Scientist: The surface this nanobody covers is mostly helical, a hydrophobic patch bordered by polar and charged side chains. It belongs to a GST C-terminal domain-containing protein from Oscillatoriales.

The target sequence is: MISFYQRLQKIKEKPGLYIGYPSVSDLFIFLCGYRRACQDMGLTLSDEELQFHEFQPWLQKRFRLSTSASWAKIILLYSSDENHAFQMFFELLEEFLKSRSQIDKIGEKLEEKQIVQTSFS

The starting nanobody is: QVQLQESGGGLVQAGGSLRLSCAGSGRTSYLSEMAWFRQAPGKEREFVSSINLASLTTVYRDSVKGRFTIARDNAANAVYLQMNSLKPEDTAVYYCAAKGFSPTYHYWGQGTQVTVSS

Modelled complex:
């Protein structure tokens, strides 16, 4: 069974196989459908999926947005088309993953915030 | 979140062999490609070899082709570089690097010294 991030790598490499076209909007809908199917089957979220749920608020902070738009719509807004936004998602995902590692290792920020799994929405 | 650690460097006579290893720790599941670069004193860092972690497709700089082999060790969660027929011009600090989701090598090891004496 491959991990959530390994699945994203497979989609990135062969988007036609999984979502038909390299489209950030189609990727978002695919991931929403995948999550709903897992929830309906009673499957628990993996550590990677729990981490990825933090991508939405991280992206809103990065772009200083207070909108309720999904990360897919936010990325599309700053991109020339769906294909460019699809590529930008993976660039932003890389940035996000690097920032999570840095936050986890900065004790002063953790001490200052005292944040311990405050939200999953 | 990915950390890379090289090992296996050292001093070897020309014509000899060394095997470099690169172990990844942390969340390595999203890595797409690993590579070796090297940097000799006073020179720019240069590409040596790469391996795609899904397809196992390999690429080599021309000057090492036939002498060096990159491979993934699935059991050890590591990538290694087997270096045979070493020459003094192979002397450098060797760096392990990795790509995640971005096409840029964002993850780098600290480097391991390889010295080939004539």
């Amino acid at each position: 069974m491959i991990s959530f991030y390994q699945r994203l790598q497979k989609i990135k490499e062969k988007p036609g196989l999984y979502i038909g076209y390299p489209s950030v909007s189609d990727l978002f809908i695919f991931l929403c459908g995948y999550r709903r199917a897992c929830q309906d089957m009673g499957l628990t979220l993996s550590d990677e999926e729990l981490q990825f749920h933090e991508f939405q608020p991280w992206l809103q902070k990065r772009f200083r947005l207070s909108t309720s738009a999904s990360w897919a719509k936010i990325i599309l807004l700053y991109s020339s088309d769906e294909n460019h936004a699809f590529q930008m998602f993976f660039e932003l995902l890389e940035e996000f993953l690097k920032s999570r590692s840095q936050i986890d290792k900065i004790g002063e920020k953790l001490e200052e915030k005292q944040i311990v799994q405050t939200s999953f929405s | 979140q990915v950390q890379l650690q090289e090992s296996g460097g050292g001093l070897v006579q020309a014509g000899g062999s060394l095997r470099l290893s690169c172990a990844g720790s942390g969340r390595t599941s999203y890595l797409s490609e690993m590579a070796w670069f090297r940097q000799a004193p006073g020179k720019e860092r240069e590409f040596v070899s790469s391996i795609n972690l899904a397809s196992l497709t390999t690429v080599y700089r021309d000057s090492v082709k036939g002498r060096f082999t990159i491979a993934r060790d699935n059991a050890a969660n590591a990538v290694y570089l087997q270096m045979n027929s070493l020459k003094p011009e192979d002397t450098a600090v060797y760096y392990c690097a990795a790509k995640g989701f971005s096409p840029t090598y964002h993850y780098w090891g600290q480097g391991t010294q390889v010295t080939v004496s004539s």

How do they meet?

Colleague: Numbering each chain sequentially, without an antibody scheme, the binder's CDR1 loop lies near target Y5, Q9 and E48, while CDR3 reaches from Y5 across to F90, E94 and K98. All structures and binding outcomes here are computed, not measured.

Scientist: The first trial is G100L+F101V, in CDR3. Would the binder hold on more firmly?

Colleague: No, far less firmly, by prediction. Binder F101 normally nestles among target Y5, L8, Q9, F90, L93 and L97, while the G100 backbone hydrogen-bonds to target Q9. The variant has no reliable placement. Valine may underfill the patch, or leucine may crowd the loop.

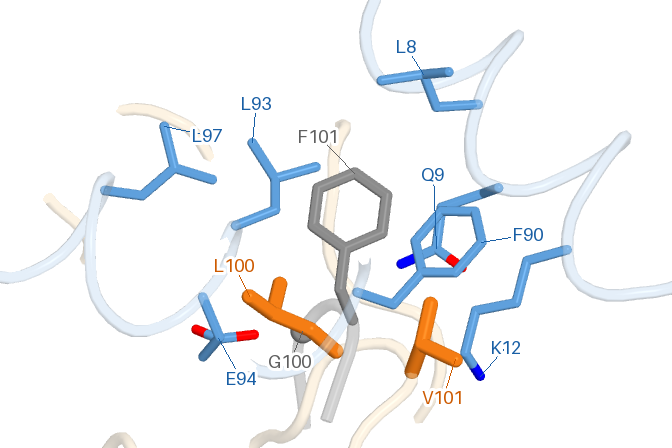
G100L+F101V is overlaid on the earlier pose, with old side chains gray, new ones orange, and target residues including L8, Q9 and F90 blue. In every panel, a dashed line is a polar contact in that particular model; the text follows the consensus of the predictions, so the two can differ.

Scientist: Does S29N+H106D, spanning CDR1 and CDR3, improve or worsen binding?

Colleague: It greatly worsens predicted binding. Binder S29 hydrogen-bonds to target E48, and H106 lies against target E94 and bonds to K98. With both replaced, no convincing complex emerges. Aspartate could be repelled by E94, though S29N may share the blame.

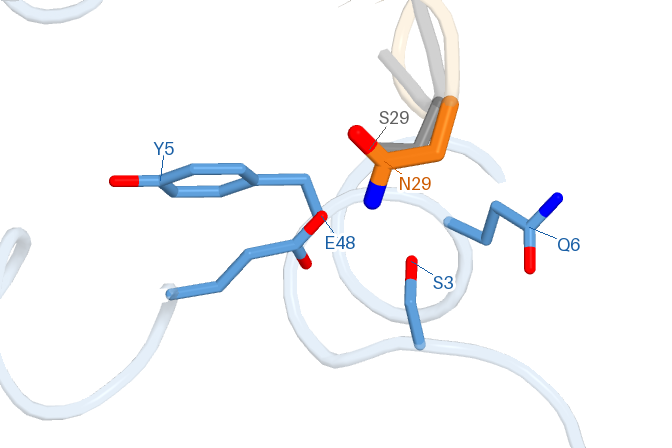
S29N is overlaid on the earlier pose near target Y5, Q6 and E48.

Scientist: Is Y30M+Y107Q, in the same loops, likely to hurt?

Colleague: Yes, it's predicted to hurt badly. Binder Y30 rests on target Y5 and L97, and Y107 leans on and hydrogen-bonds to target E94. The new contacts are uncertain. Flexible side chains may support the interface less well than rings, but neither change is isolated.

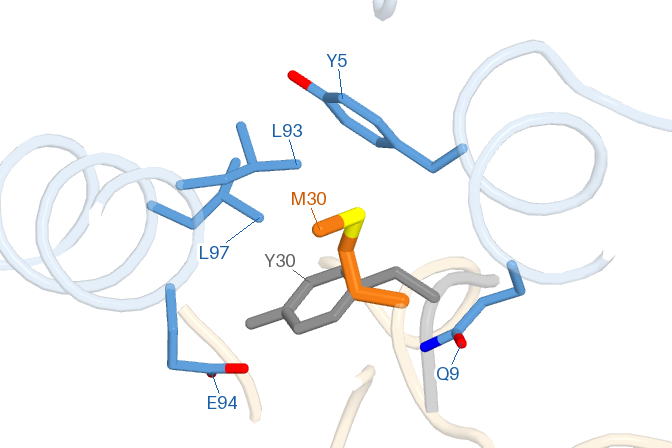
Y30M is overlaid on the earlier pose near target Y5, Q9 and L97.

Scientist: Is Y30I alone an upgrade?

Colleague: Yes, a predicted upgrade, and it becomes the working design. Like tyrosine, isoleucine touches target Y5 and L97 and bonds through its backbone to Q9. The unchanged contacts don't explain the gain, though a compact, branched hydrophobic group may fit more comfortably.

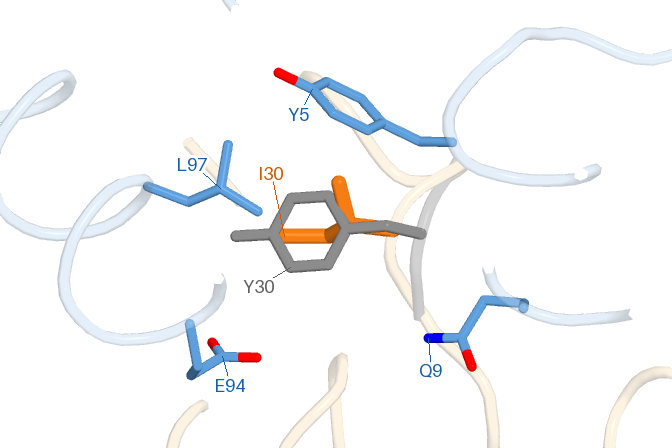
Y30I is shown with target Y5, Q9 and L97.

Scientist: If I30N were the only difference from the working design, would binding stay the same?

Colleague: No, it's expected to fall sharply. Asparagine is about isoleucine's size but polar, and the binder no longer docks convincingly. Burying an amide against target Y5 and L97 probably costs favorable interactions with water, so compactness alone seems insufficient.

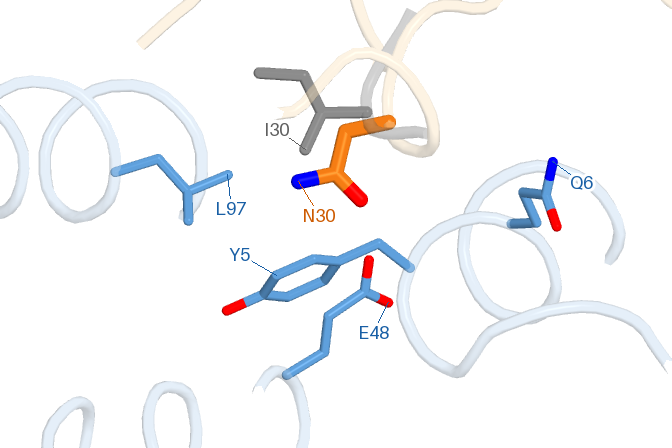
I30N is overlaid on the earlier pose near target Y5 and L97.

Scientist: Would I30Y+H106N give a firmer hold?

Colleague: No, the modelled hold is weaker. Tyrosine keeps isoleucine's contacts, but binder N106 only grazes target E94 and K98, where histidine supplies packing and a hydrogen bond. That loss may matter, although restoring the less favored tyrosine could itself explain the decline.

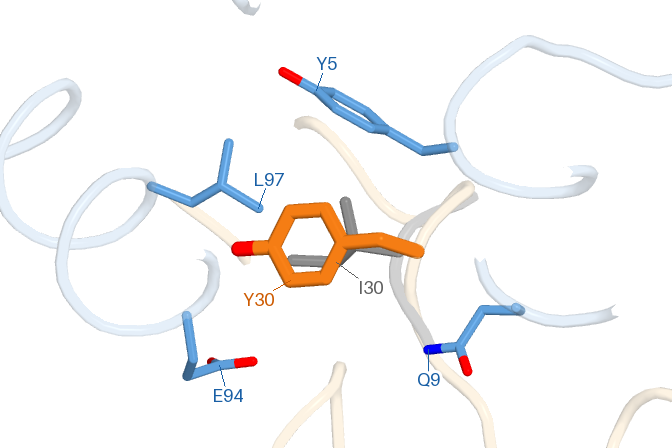
I30Y is shown with target Y5, Q9 and L97.

Scientist: Can you tell me whether F101W+Y107H, within CDR3, improves or worsens binding?

Colleague: It worsens it greatly, in the prediction. Both positions stay aromatic, yet no dependable binding mode appears. Tryptophan may be too bulky for phenylalanine's place beside target F90 and L93, and histidine may not reach target E94 as tyrosine does.

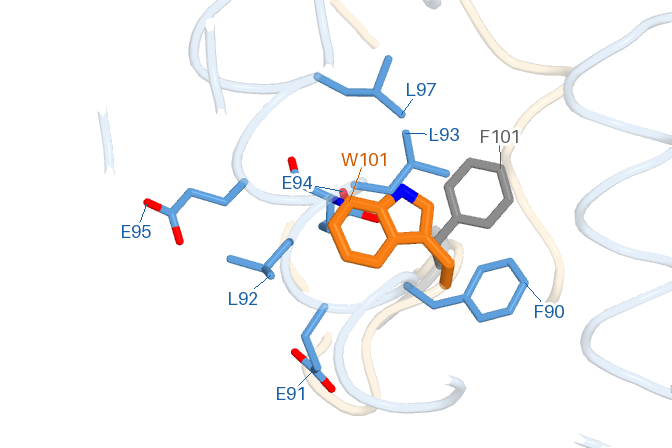
F101W is overlaid on the earlier pose near target F90, L93 and E94.

Scientist: Is G100L+F101Y likely to harm the interaction?

Colleague: Yes, the predicted harm is large. Tyrosine would bring a hydroxyl into the largely hydrophobic surroundings of binder F101, and leucine would restrict a backbone that bonds to target Q9. The variant can't be placed reliably. Since G100L also appears in the first trial, it could account for both results.

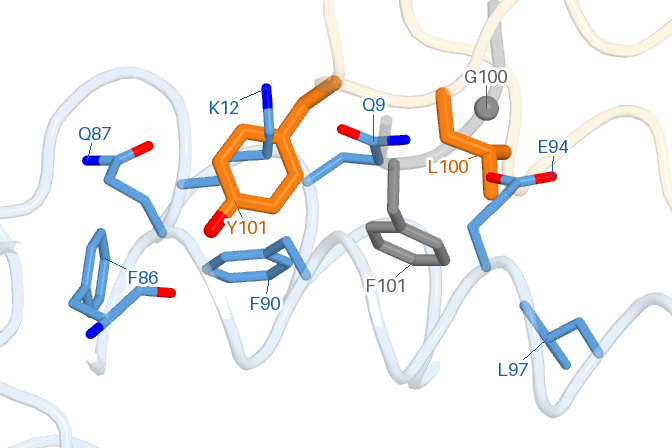
G100L+F101Y is overlaid on the earlier pose near target Q9, K12 and F90.

Scientist: Is N52R, in CDR2, an upgrade on the working design?

Colleague: No, it's a steep computed downgrade. Binder N52 only brushes target E13. Arginine might seem a natural partner for that acid, but the variant finds no clear position. So slight an original contact doesn't explain the drop; perhaps arginine disturbs the neighboring loops.

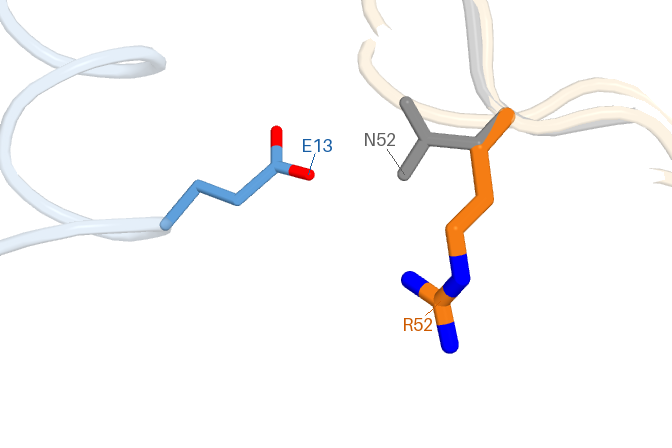
N52R is overlaid on the earlier pose near target E13.

Scientist: With S32A+Y107F, in CDR1 and CDR3, would binding remain the same?

Colleague: No, predicted binding decreases greatly. Each change removes a hydroxyl, and the complex becomes uncertain. Binder S32 hardly meets target Q9, whereas Y107 hydrogen-bonds to target E94. Losing that bond is a plausible cause, but serine could also be supporting its own loop.

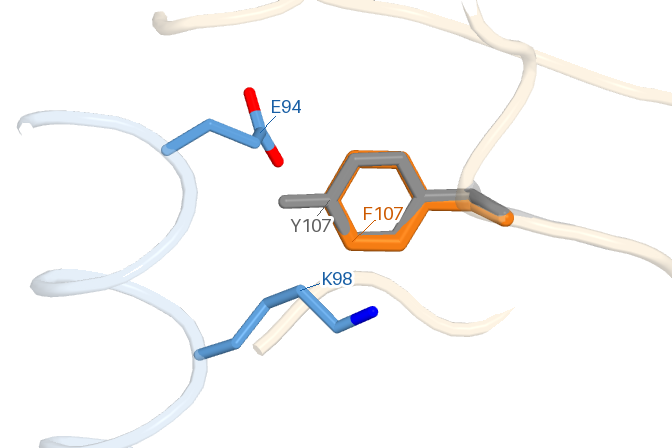
Y107F is overlaid on the earlier pose near target E94 and K98.

Scientist: Would the binder grip more firmly with I30F+P103L?

Colleague: No, less firmly, as modelled. Phenylalanine retains the contacts with target Y5, Q9 and L97. In CDR3, proline scarcely reaches target E91, while leucine gains a backbone hydrogen bond to it. A ring at binder position 30 may outweigh that gain, or leucine may sit poorly beside the acid.

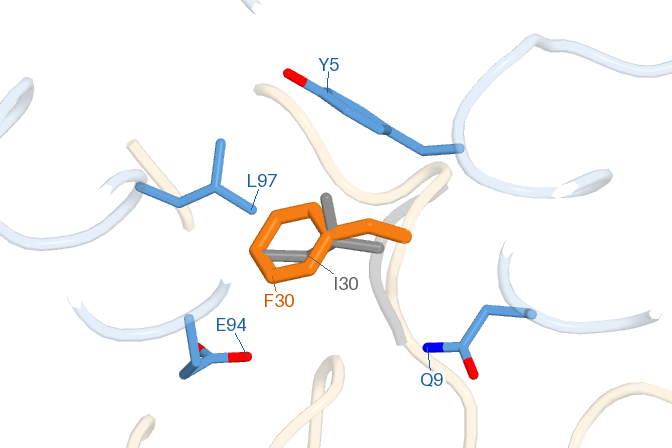
I30F is shown with target Y5, Q9 and L97.

Scientist: Does A54N+P103S, in CDR2 and CDR3, improve or worsen things?

Colleague: It improves predicted binding, and both changes join the working design. Where alanine and proline only skim the surface, binder N54 hydrogen-bonds to target E13, and S103 bonds to target E91 through backbone and side chain. Acids welcome such donors, and serine has the backbone NH that proline lacks. Either change could supply the benefit.

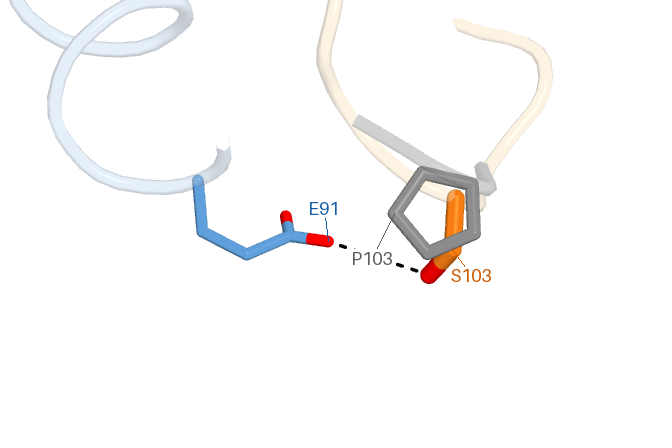
P103S is shown beside target E91, with the old binder overlaid on the new pose.

Scientist: Is S102F, next door, likely to hurt?

Colleague: Yes, severely, according to the prediction. Binder S102 fits against target E94, bonding to it through the backbone and to E91 through its hydroxyl. With phenylalanine, no trustworthy arrangement forms. The ring can't replace that hydroxyl and is probably too large for this polar spot.

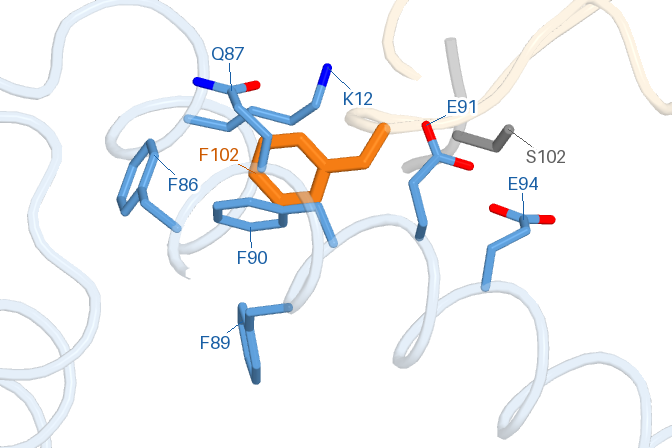
S102F is overlaid on the earlier pose near target F90, E91 and E94.

Scientist: Is R27L+N52K, in CDR1 and CDR2, an upgrade?

Colleague: Yes, a computed upgrade, and both carry forward. Leucine keeps arginine's packing against target Y5 but loses its hydrogen bond to Q51. Binder N52 by now bonds to target E13, whereas lysine has no lasting contact. The side-chain bond from binder S103 to target E91 also disappears. These losses don't explain the improvement, and neither change can be credited alone.

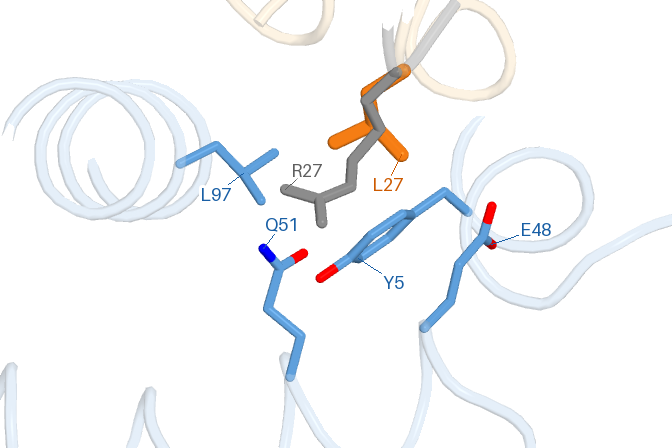
R27L is shown with target Y5, E48 and Q51.

Scientist: If S55G, in CDR2, were the only difference, would binding stay the same?

Colleague: Yes, it's predicted to stay about the same, and the working design keeps serine. Binder S55 hydrogen-bonds to target E13, while glycine makes no persistent contact. The bond seems dispensable, perhaps because binder N54 also engages that acid.

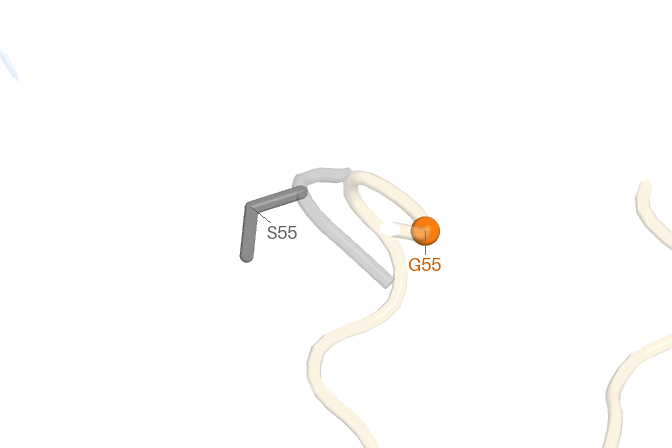
S55G is shown with the old binder overlaid on the new pose and no target residue close enough to draw.

Scientist: Would I30Y alone now hold the target more firmly?

Colleague: No, the expected hold is weaker, so isoleucine stays. Tyrosine again meets target Y5, Q9 and L97. Binder Q1 even gains contact with target S101, and binder F101 a backbone bond to target K12. The contacts don't account for the decline, but it agrees with the earlier preference for isoleucine.

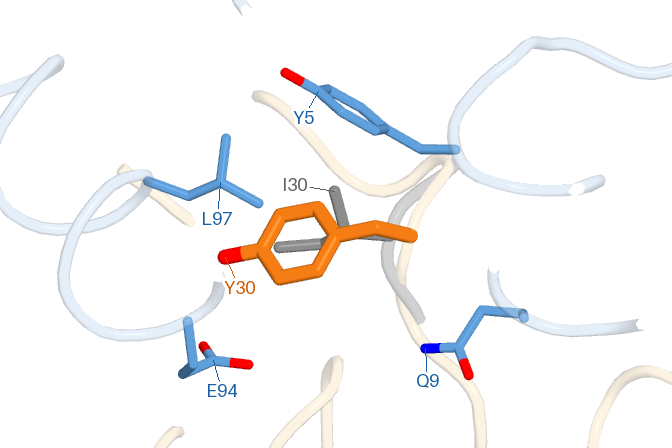
I30Y is shown with target Y5, Q9, E94 and L97.

Scientist: Which design comes out best overall?

Colleague: The one carrying R27L+Y30I+N52K+A54N+P103S. It's predicted to bind far better than the start, with a confidently modelled interface.

Its sequence is: QVQLQESGGGLVQAGGSLRLSCAGSGLTSILSEMAWFRQAPGKEREFVSSIKLNSLTTVYRDSVKGRFTIARDNAANAVYLQMNSLKPEDTAVYYCAAKGFSSTYHYWGQGTQVTVSS

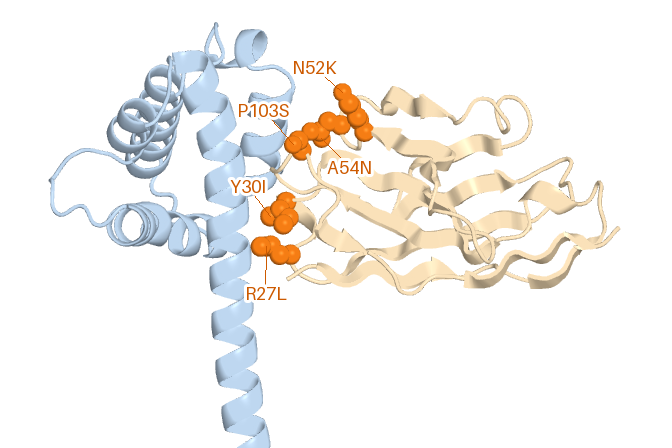
The final complex shows the target in pale blue and the binder in pale orange, with side chains that differ from the start as orange spheres.

Scientist: So what does this target want from a binder?

Colleague: The predictions favor a closely fitted hydrophobic center, with binder F101 on the patch around target L8, F90 and L93, and I30 against target Y5 and L97. The case for isoleucine comes from isolated changes; that for F101 and its neighbor G100 rests on contacts and paired changes. Binder L27 also covers target Y5, and is favored together with binder K52.

Around that center, they favor hydrogen-bonding side chains: binder S29 for target E48, N54 for target E13, S102 for target E91, Y107 for target E94 and H106 for target K98. Binder S103 offers its backbone to target E91, while the side chain of S55 looks optional.

They argue against asparagine or tyrosine at binder position 30, phenylalanine at 102 and arginine at 52, and more tentatively against resizing F101 or removing the Y107 hydroxyl. A side chain's fit appears to matter more than simply adding contacts.